One acidic side chain stands out in an otherwise greasy and basic binding site: a glutamate, next to last in the target chain. The target is an SLH domain-containing protein from Bacillota, and the binder is a nanobody of 121 residues. Every structure and every binding outcome below is a computer prediction, and none has been tested by experiment.

Target sequence: MFAVFATRPLPPLADIAGHWGRDSIRTLAGMGIVSGFPDGNFKPNAGVTRAEFVSMLTRALGLSANPGAAAKFRDVDGWAQGPIGAAMEAGIIAGYADYTFDGTRRITRAEMAVILQRVLAKVLVSVTRTAEAEFADVKTFPAWAADGIRAASRAGLVRGFHDRTFRPDNTTTRAETAAMLYRLIAER

Starting binder sequence: QVQLVESGGGLVQAGGSLRLSCAASGYGFRILPMGWFRQAPGKEREGVAAMMRGTGVTLYADSVKGRFTISRDKGKNTVYLQMDSLKPEDTATYYCAALVIIPGTPLELQWGQGTQVTVSS

Computed backbone of the complex, before any changes:
């Protein structure tokens, strides 16, 4: 049985009561992986920055903060150094060639899928690959993300919309992030 | 700490079947994907099958798809590999592996000791 460390009381997240992501958000909040804002809201439909996504992901994976590994980035400071450094050391994120991470930019669904592929690759590198299930918008997939989108979708971590599109350029919402992280770490 | 223990290997004739099992024991951990790798003499270890525990999704190497089936007991940390229509090229040591979350430790695969599968022609 997996023991949850440090369950703490949380303010009610008033804006998720009728939201499709409610159960995933509540579960991850109880585990300390995601959190609401001081005003008592979670903001489930708000976009997630690259730094916020990595912070939630590193908490879901139980990675130890490693601010030293983030020191090579010119634009990573403060609260973000720990989680970004941890993800860098684990090999699940990469910065840009100019030594920037661009942590305040909103993350796209394509970028999320590539990072998830890197997590999966630590286990499944050799177990890959059949051409299968296609999204209606597969022709819009950027070449750099197409394999990541397919891998994350085949693993069941990311899902399309009801019209069978993936929408790679959409920003990823906080609720979408929570649902994906729940699927990554939950036990069925 | 976590321990993975495989069982079910052995000698079988081509066309036959074997079922491997892998039990994870210990405490203070959470398992992400769990799966099977194999290594034939003189070859690199290769992934065979994996299961995403959170989604229930199963993934297979092309060389075994349609012949091997990974499954698990719900509520237990045990996975199985049903191997049907075995071929001599399936001869290898089979390893259970899991990506295990142990808070405060590096994210890395945990490996079992391996079990031998030999398929005679």
């Amino acid at each position: 049985m997996f023991a949850v460390f440090a369950t703490r009381p949380l303010p009610p997240l008033a804006d998720i009561a009728g939201h499709w992501g409610r159960d995933s958000i509540r579960t991850l909040a109880g585990m300390g992986i995601v959190s609401g804002f001081p005003d008592g809201n979670f903001k489930p439909n708000a976009g997630v920055t690259r730094a916020e996504f990595v912070s939630m992901l590193t908490r879901a994976l139980g990675l130890s903060a490693n601010p030293g590994a983030a020191a090579k980035f010119r634009d990573v400071d403060g609260w973000a150094q720990g989680p970004i450094g941890a993800a860098m050391e684990a090999g699940i994120i990469a910065g840009y060639a100019d030594y920037t991470f661009d942590g305040t930019r909103r993350i796209t669904r394509a970028e999320m899928a590539v990072i998830l592929q890197r997590v999966l690759a630590k286990v499944l590198v050799s177990v890959t690959r059949t051409a299968e299930a296609e999204f209606a918008d597969v022709k819009t997939f950027p070449a750099w993300a197409a394999d990541g989108i397919r891998a994350a979708s085949r693993a069941g971590l990311v899902r399309g919309f009801h019209d069978r599109t993936f929408r790679p350029d959409n920003t990823t919402t906080r609720a979408e992030t929570a649902a994906m992280l729940y699927r990554l770490i939950a036990e069925r | 700490q976590v321990q993975l223990v495989e069982s079910g290997g052995g000698l079988v004739q081509a066309g036959g079947s074997l079922r491997l099992s892998c039990a994870a024991s210990g405490y203070g951990f959470r398992i992400l994907p769990m799966g099977w790798f194999r290594q034939a003499p003189g070859k690199e270890r290769e992934g065979v099958a994996a299961m995403m525990r959170g989604t229930g999704v199963t993934l297979y190497a092309d060389s075994v798809k349609g012949r091997f089936t990974i499954s698990r007991d719900k509520g237990k940390n045990t996975v199985y590999l049903q191997m049907d229509s075995l071929k001599p090229e399936d001869t290898a040591t089979y390893y259970c592996a899991a990506l295990v979350i142990i808070p405060g430790t590096p994210l890395e695969l945990q490996w079992g000791q391996g079990t031998q599968v030999t398929v005679s022609s």

Numbering runs sequentially along each chain, so nanobody positions do not follow an antibody scheme. The target's acidic residue is Glu187. Around it lie the basic Arg183 and Arg188 and the aliphatic Leu184 and Ile185. A helix supplies Leu120, Lys122, Val123 and Leu124, and a loop near Leu61 and Gly62 completes the site. In the starting design, binder Arg53 forms a salt bridge with Glu187, CDR1 and CDR3 supply mostly aliphatic contacts, and binder Gly104 pairs backbone to backbone with target Gly62. This design is the first reference.

### Trial 1: Gly56→Tyr

The mutation Gly56→Tyr, in CDR2, is predicted to be neutral, and the reference stays. Gly56 only grazes target Arg188. Tyr56 lies against that arginine, and its side chain hydrogen-bonds to the arginine's backbone. The contacts do not show why this apparent gain leaves predicted binding unchanged.

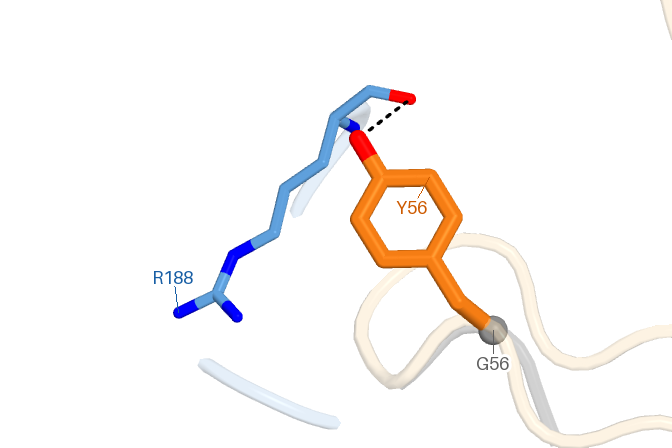
Gly56→Tyr beside target Arg188, with the old side chain in gray, the new one in orange and the target residue in blue. The close-ups each come from a single predicted structure, whose polar contacts are dashed; a bond that most other predictions lack is treated as absent in the text.

### Trial 2: Leu32→Lys

Leu32→Lys, in CDR1, is predicted to diminish binding, so the reference is kept. Leu32 rests on target Leu184 and Ile185. Lys32 gives up both contacts for a salt bridge with Glu187, which binder Arg72 also engages. The backbone pair between binder Gly104 and target Gly62 disappears. A likely reason is that a charged side chain poorly replaces an aliphatic one beside two aliphatic residues.

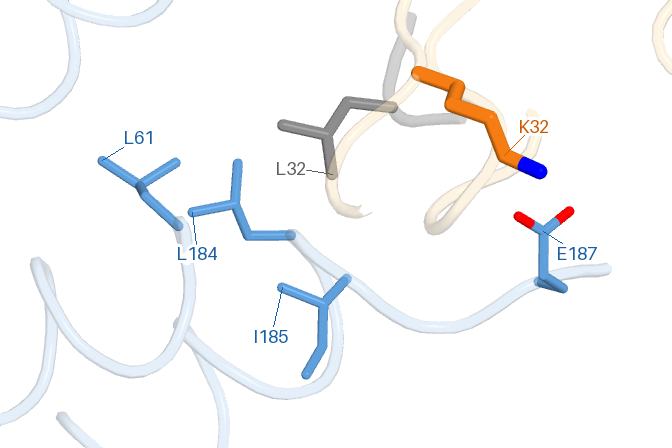
Leu32→Lys near target residues Leu61, Leu184, Ile185 and Glu187.

### Trial 3: Thr55→Glu

With Thr55→Glu, in CDR2, the design ranks lower in predicted binding, and the reference does not change. The Thr55 side chain hydrogen-bonds to the backbone of target Ala155 and touches Gly156 and Arg183, while its backbone bonds to Arg188. Glu55 keeps only the contact with Arg183, and no salt bridge appears there despite the opposite charges. Binder Arg72 and Gly104 also lose hydrogen bonds. The new charge probably does not repay the polar contacts that threonine provides.

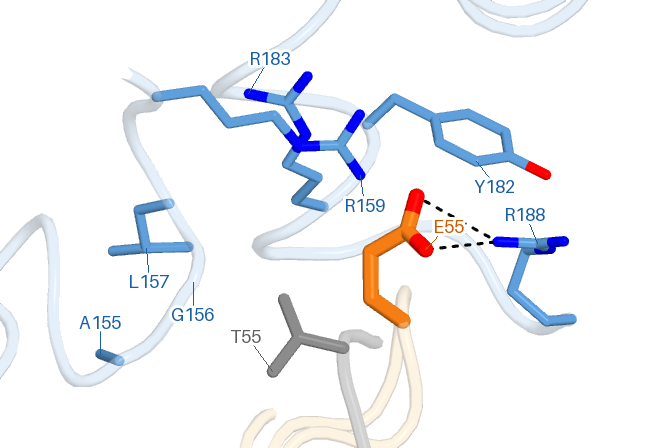
Thr55→Glu among target residues Ala155, Gly156, Leu157, Arg159, Tyr182, Arg183 and Arg188.

### Trial 4: Arg53→Ser + Pro106→Gly

The pair Arg53→Ser (CDR2) + Pro106→Gly (CDR3) is predicted to be deleterious, and the reference holds. Arg53 loses its salt bridge with Glu187, while Ser53 gains a backbone-to-backbone hydrogen bond with Arg188. Pro106 has no steady target contact, and Gly106 merely comes near Leu61, Gly62 and Leu63. The Gly104 to Gly62 pair is lost. Glycine is more flexible than proline, which may loosen the loop, but this trial cannot separate the two mutations.

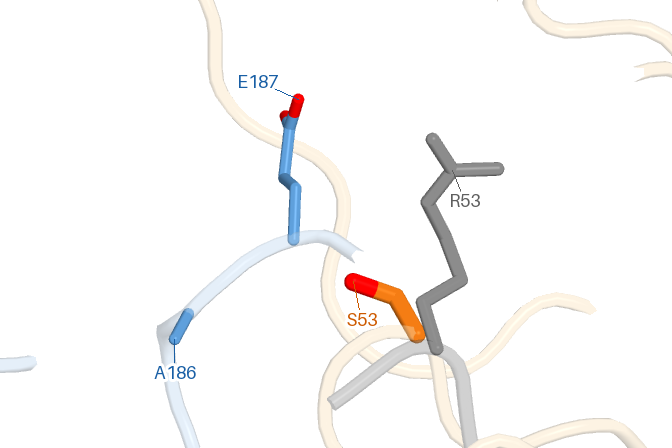
Arg53→Ser near target residues Ala186 and Glu187.

### Trial 5: Thr55→Tyr + Ile101→Val

Thr55→Tyr (CDR2) + Ile101→Val (CDR3) is predicted to diminish binding; the reference remains in place. Tyr55 lies against target Tyr182 and Arg183 but lacks threonine's hydrogen bonds to Ala155 and Arg188. Val101 still touches Leu61, as Ile101 does. The bonds from binder Arg72 to Arg188 and from Gly104 to Gly62 are also missing. The lost polar contacts at position 55 may matter most, though the shorter side chain at 101 could contribute.

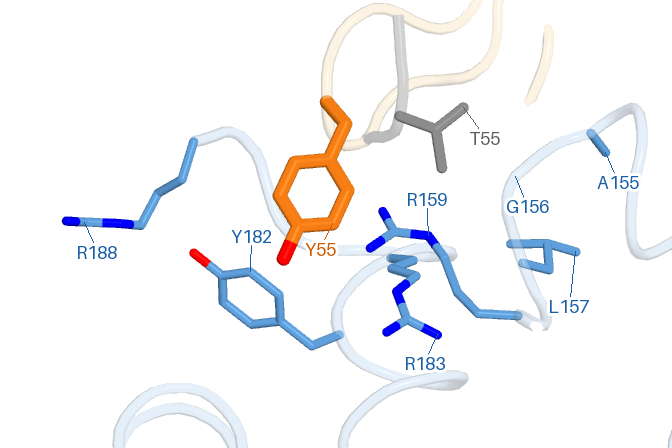
Thr55→Tyr among target residues Ala155, Gly156, Leu157, Arg159, Tyr182, Arg183 and Arg188.

### Trial 6: Leu32→Ile + Arg53→Ser

Leu32→Ile (CDR1) + Arg53→Ser (CDR2) is predicted to boost binding, and this design becomes the new reference. Ile32 keeps the contact with target Leu184 but not the one with Ile185, which binder Ile101 now reaches instead. Ser53 exchanges the Glu187 salt bridge for backbone pairing with Arg188. Isoleucine plausibly suits this spot because it stays aliphatic. The gain belongs to the pair, since neither mutation is tested alone. It does suggest that the Arg53 salt bridge is dispensable here.

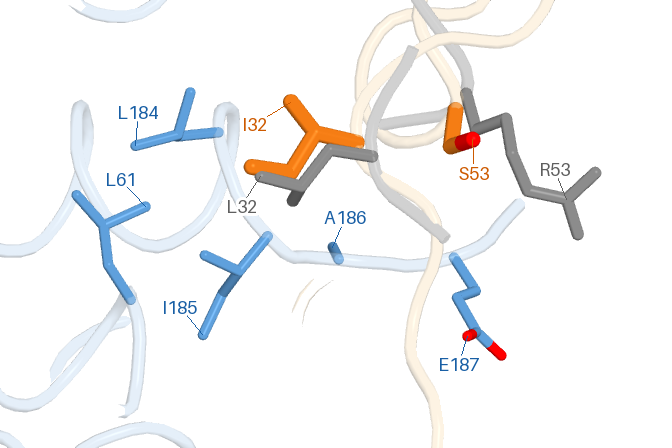
Leu32→Ile and Arg53→Ser near target residues Leu61, Leu184, Ile185, Ala186 and Glu187.

### Trial 7: Ile101→Tyr

The CDR3 mutation Ile101→Tyr is predicted to be strongly deleterious, leaving the reference as it was. Ile101 bridges target Leu61 and Ile185, whereas Tyr101 touches only Gly62. Hydrogen bonds to the target from binder Arg30, Ser53 and Gly104 vanish as well. The larger, more polar ring probably cannot take isoleucine's place between two aliphatic residues.

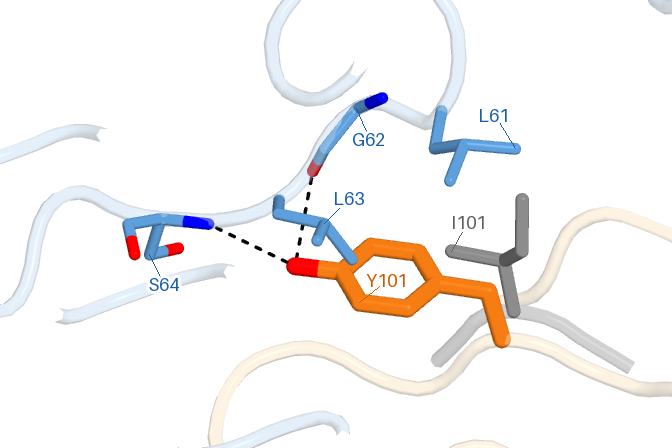
Ile101→Tyr near target residues Leu61, Gly62, Leu63 and Ser64, with the old binder laid onto the new pose.

### Trial 8: Leu99→Trp

Leu99→Trp, also in CDR3, ranks far lower in predicted binding, and the reference stands. Leu99 contacts target Val119, Lys122 and Val123; Trp99 contacts Val119, Leu120 and Val123. Binder Leu59 gains Val127, while Ile101 loses Ile185. These lists differ too little to account for so large a drop. Tryptophan's bulk may fit poorly, but that is only an inference.

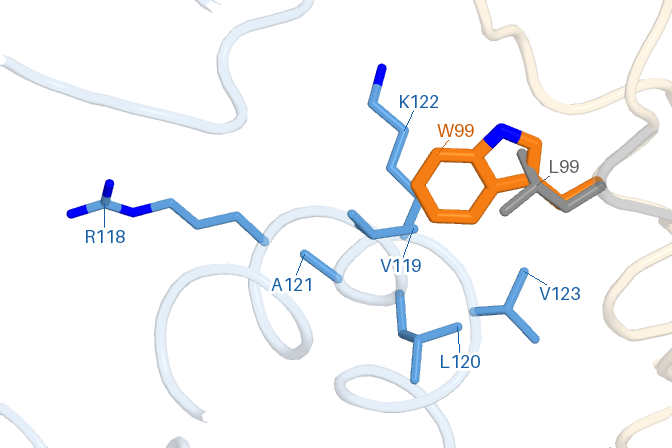
Leu99→Trp along target residues Arg118, Val119, Leu120, Ala121, Lys122 and Val123.

### Trial 9: Ala50→Leu

The CDR2 mutation Ala50→Leu is predicted to be beneficial and is carried forward into a new reference. Ala50 only brushes target Leu124, but Leu50 makes firm contact with Val123. In exchange, Leu59 releases Leu124, and Leu99 releases Lys122 and Val123. The longer aliphatic side chain probably fills nonpolar space that alanine leaves open.

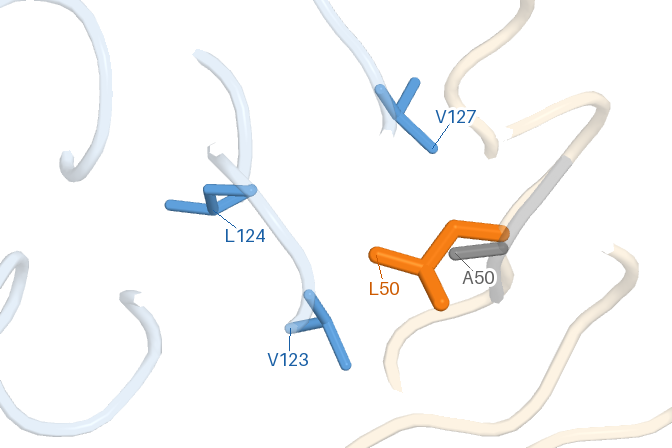
Ala50→Leu near target residues Val123, Leu124 and Val127.

### Trial 10: Leu50→Gln

Leu50→Gln, at the same CDR2 position, is predicted to diminish binding greatly, so the reference is retained. Leu50 rests on target Val123, while Gln50 rests on Val125. Binder Leu99 gains Lys122. The polar amide of glutamine is probably a poor match for surroundings rich in valine and leucine.

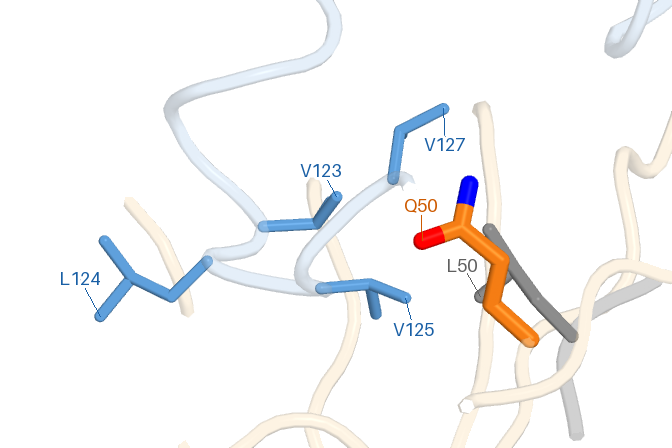
Leu50→Gln near target residues Val123, Leu124, Val125 and Val127.

### Trial 11: Leu107→Val

In CDR3, Leu107→Val is predicted to be markedly deleterious, and the reference is unchanged. Both side chains touch target Leu61, and binder Leu99 even gains Val123. Valine is shorter and may fill the space less well, but the contacts do not explain the size of the loss.

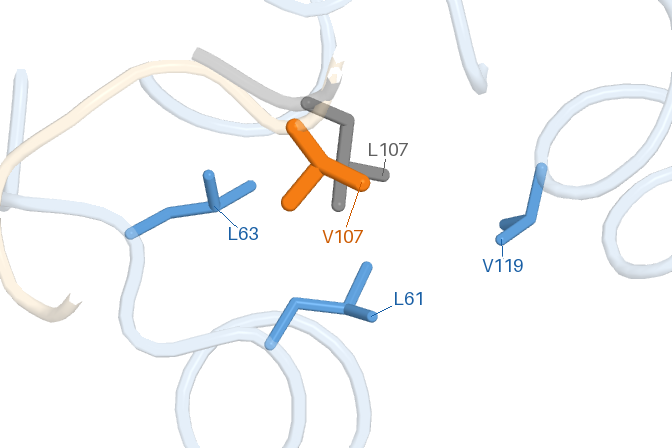
Leu107→Val near target residues Leu61, Leu63 and Val119.

### Trial 12: Pro103→Arg + Pro106→Gly

The CDR3 pair Pro103→Arg + Pro106→Gly ranks lower in predicted binding, and the reference stays put. Arg103 remains only marginally near target Gly62, as Pro103 is. Gly106 again hovers near Leu61, Gly62 and Leu63 without firm contact. Elsewhere, binder Pro33 and Leu109 both lose Val123. A more flexible loop may be involved, but the two mutations cannot be told apart here.

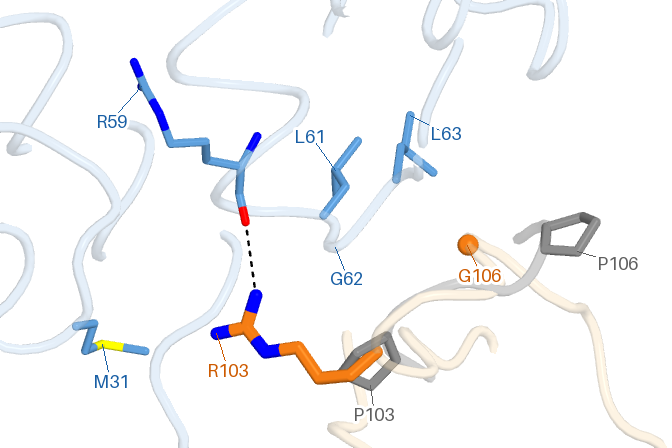
Pro103→Arg and Pro106→Gly near target residues Met31, Arg59, Leu61, Gly62 and Leu63.

### Trial 13: Pro33→Leu

Pro33→Leu, in CDR1, is predicted to be neutral, and the reference is not replaced. Pro33 touches target Leu120 and Val123. Leu33 keeps only Val123, while binder Leu50 picks up Val127. Exchanging one nonpolar side chain for another probably preserves the character of the contact.

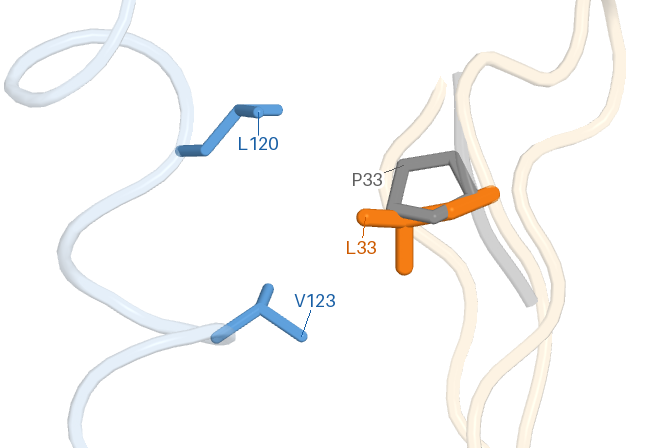
Pro33→Leu near target residues Leu120 and Val123.

### Trial 14: Val100→Met + Leu109→Ala

Val100→Met + Leu109→Ala, both in CDR3, is predicted to be severely deleterious; the reference persists. Val100 has no steady target contact, whereas Leu109 rests on Lys122 and Val123. The variant's placement is too uncertain to say what Met100 or Ala109 touches. Losing aliphatic bulk at position 109 is a plausible cause, but the mutations are not separated.

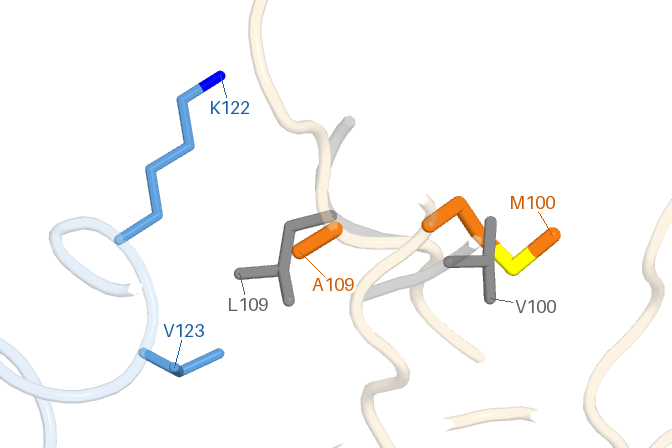
Val100→Met and Leu109→Ala near target residues Lys122 and Val123, with the variant laid onto the earlier design's pose.

### Trial 15: Leu50→Arg

Leu50→Arg, in CDR2, is predicted to diminish binding sharply, and the reference survives. Arg50 still lies against target Val123, and binder Leu99 gains both Lys122 and Val123. The loss therefore does not follow from the number of contacts. A positive charge in largely nonpolar surroundings, with no acidic partner seen, is the likely problem.

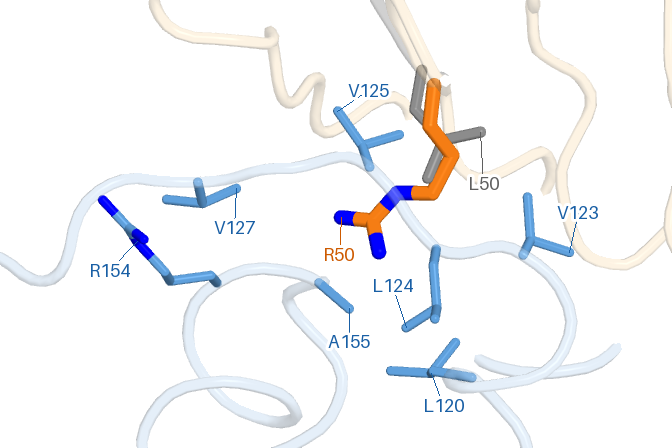
Leu50→Arg among target residues Leu120, Val123, Leu124, Val125, Val127, Arg154 and Ala155.

### Trial 16: Thr105→Ser

Thr105→Ser, in CDR3, makes no predicted difference to binding, and the reference stays. Threonine and serine alike sit at the margin of target Gly62 and Leu63. A small change between similar polar side chains, so lightly engaged, plausibly has little effect.

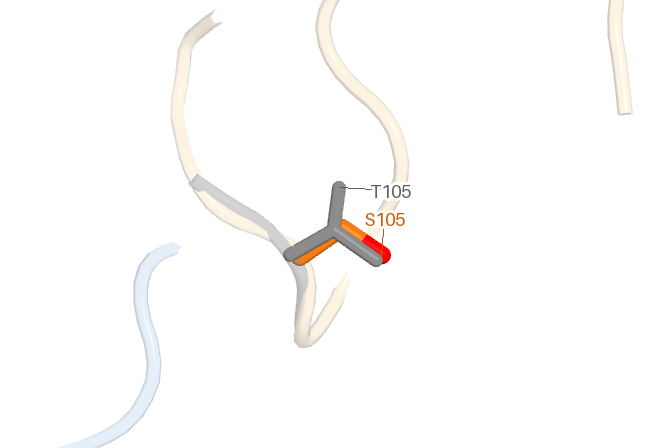
Thr105→Ser, with no target residue close enough to be drawn.

### Trial 17: Pro33→Leu + Pro106→Gly

Pro33→Leu (CDR1) + Pro106→Gly (CDR3) is predicted to be strongly deleterious, and the reference remains. Leu33 keeps target Val123 but loses Leu120, and Leu50 gains Leu124 and Val127. Gly106 makes only loose approaches to Leu61, Gly62 and Leu63. Because Pro33→Leu alone is neutral in this same reference, the loss points to Gly106 or to the combination. Added loop flexibility is a reasonable inference.

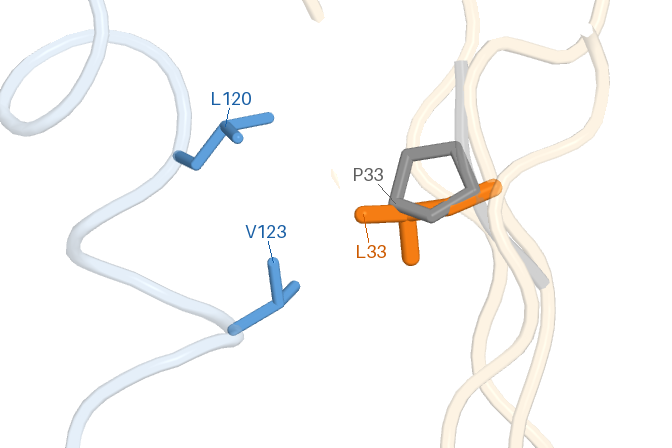
Pro33→Leu near target residues Leu120 and Val123.

### Trial 18: Leu59→Val

Leu59→Val, in CDR2, is predicted to diminish binding, so the reference is kept. Leu59 lies along target Arg154; the shorter Val59 touches Val127 instead. Binder Leu50 gains Leu124 and Leu99 gains Val119, so the contacts do not explain the decline. Losing reach toward Arg154 may be part of it.

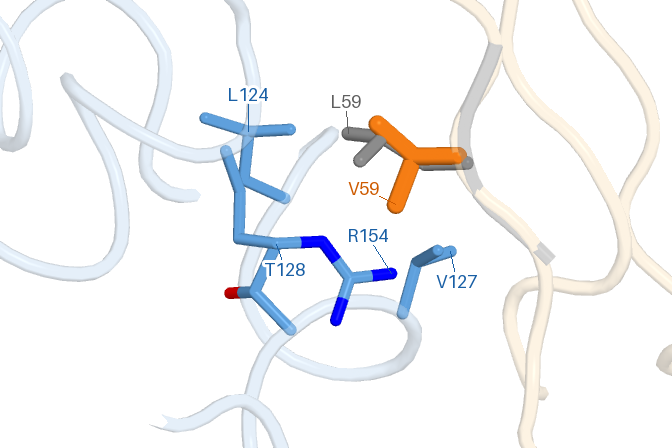
Leu59→Val near target residues Leu124, Val127, Thr128 and Arg154.

### The final design

The best design carries Leu32→Ile, Arg53→Ser and Ala50→Leu, and it ranks far higher than the start in predicted binding.

Final binder sequence: QVQLVESGGGLVQAGGSLRLSCAASGYGFRIIPMGWFRQAPGKEREGVALMMSGTGVTLYADSVKGRFTISRDKGKNTVYLQMDSLKPEDTATYYCAALVIIPGTPLELQWGQGTQVTVSS

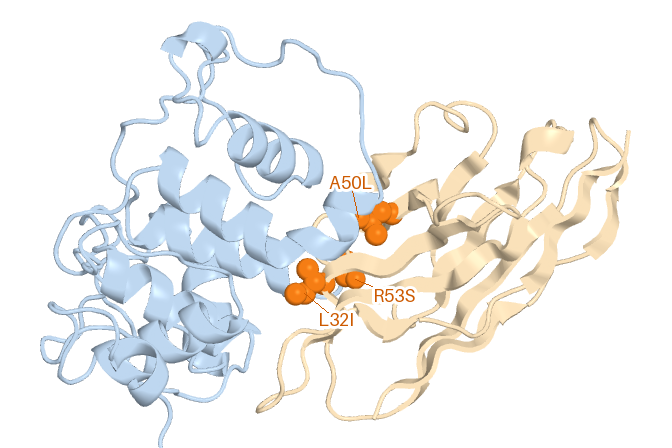
The whole final complex, with the target in pale blue, the binder in pale orange and the side chains that differ from the start as orange spheres.

### What this target wants from a binder

The predictions favor an aliphatic core. Position 50 wants leucine, which outranks alanine, glutamine and arginine. Position 99 favors leucine over tryptophan, and 107 favors leucine over valine. Position 59 also prefers leucine to valine. Leucine at 109 looks important, though its replacement by alanine is tested only alongside Val100→Met. At 101, isoleucine suits target Leu61 and Ile185 far better than tyrosine; valine remains unresolved because it is tried only with Thr55→Tyr.

Position 32 calls for an aliphatic side chain: lysine ranks lower even with a salt bridge to Glu187, while isoleucine belongs to an improved pair. Serine at 53 belongs to that same pair, so its own share is unknown, but an arginine reaching for Glu187 is evidently not required.

Polar groups help where they meet the target's backbone. Threonine at 55 does this for Ala155; glutamate there ranks lower, as does tyrosine when paired with Ile101→Val. Proline at 106 is best left alone, since all three combinations containing glycine rank lower, although glycine is never tested by itself. Positions 33, 56 and 105 tolerate the single changes tried. Above all, the predictions advise against placing charge or polarity into the nonpolar patch around Val123, and against judging a mutation by its contacts alone.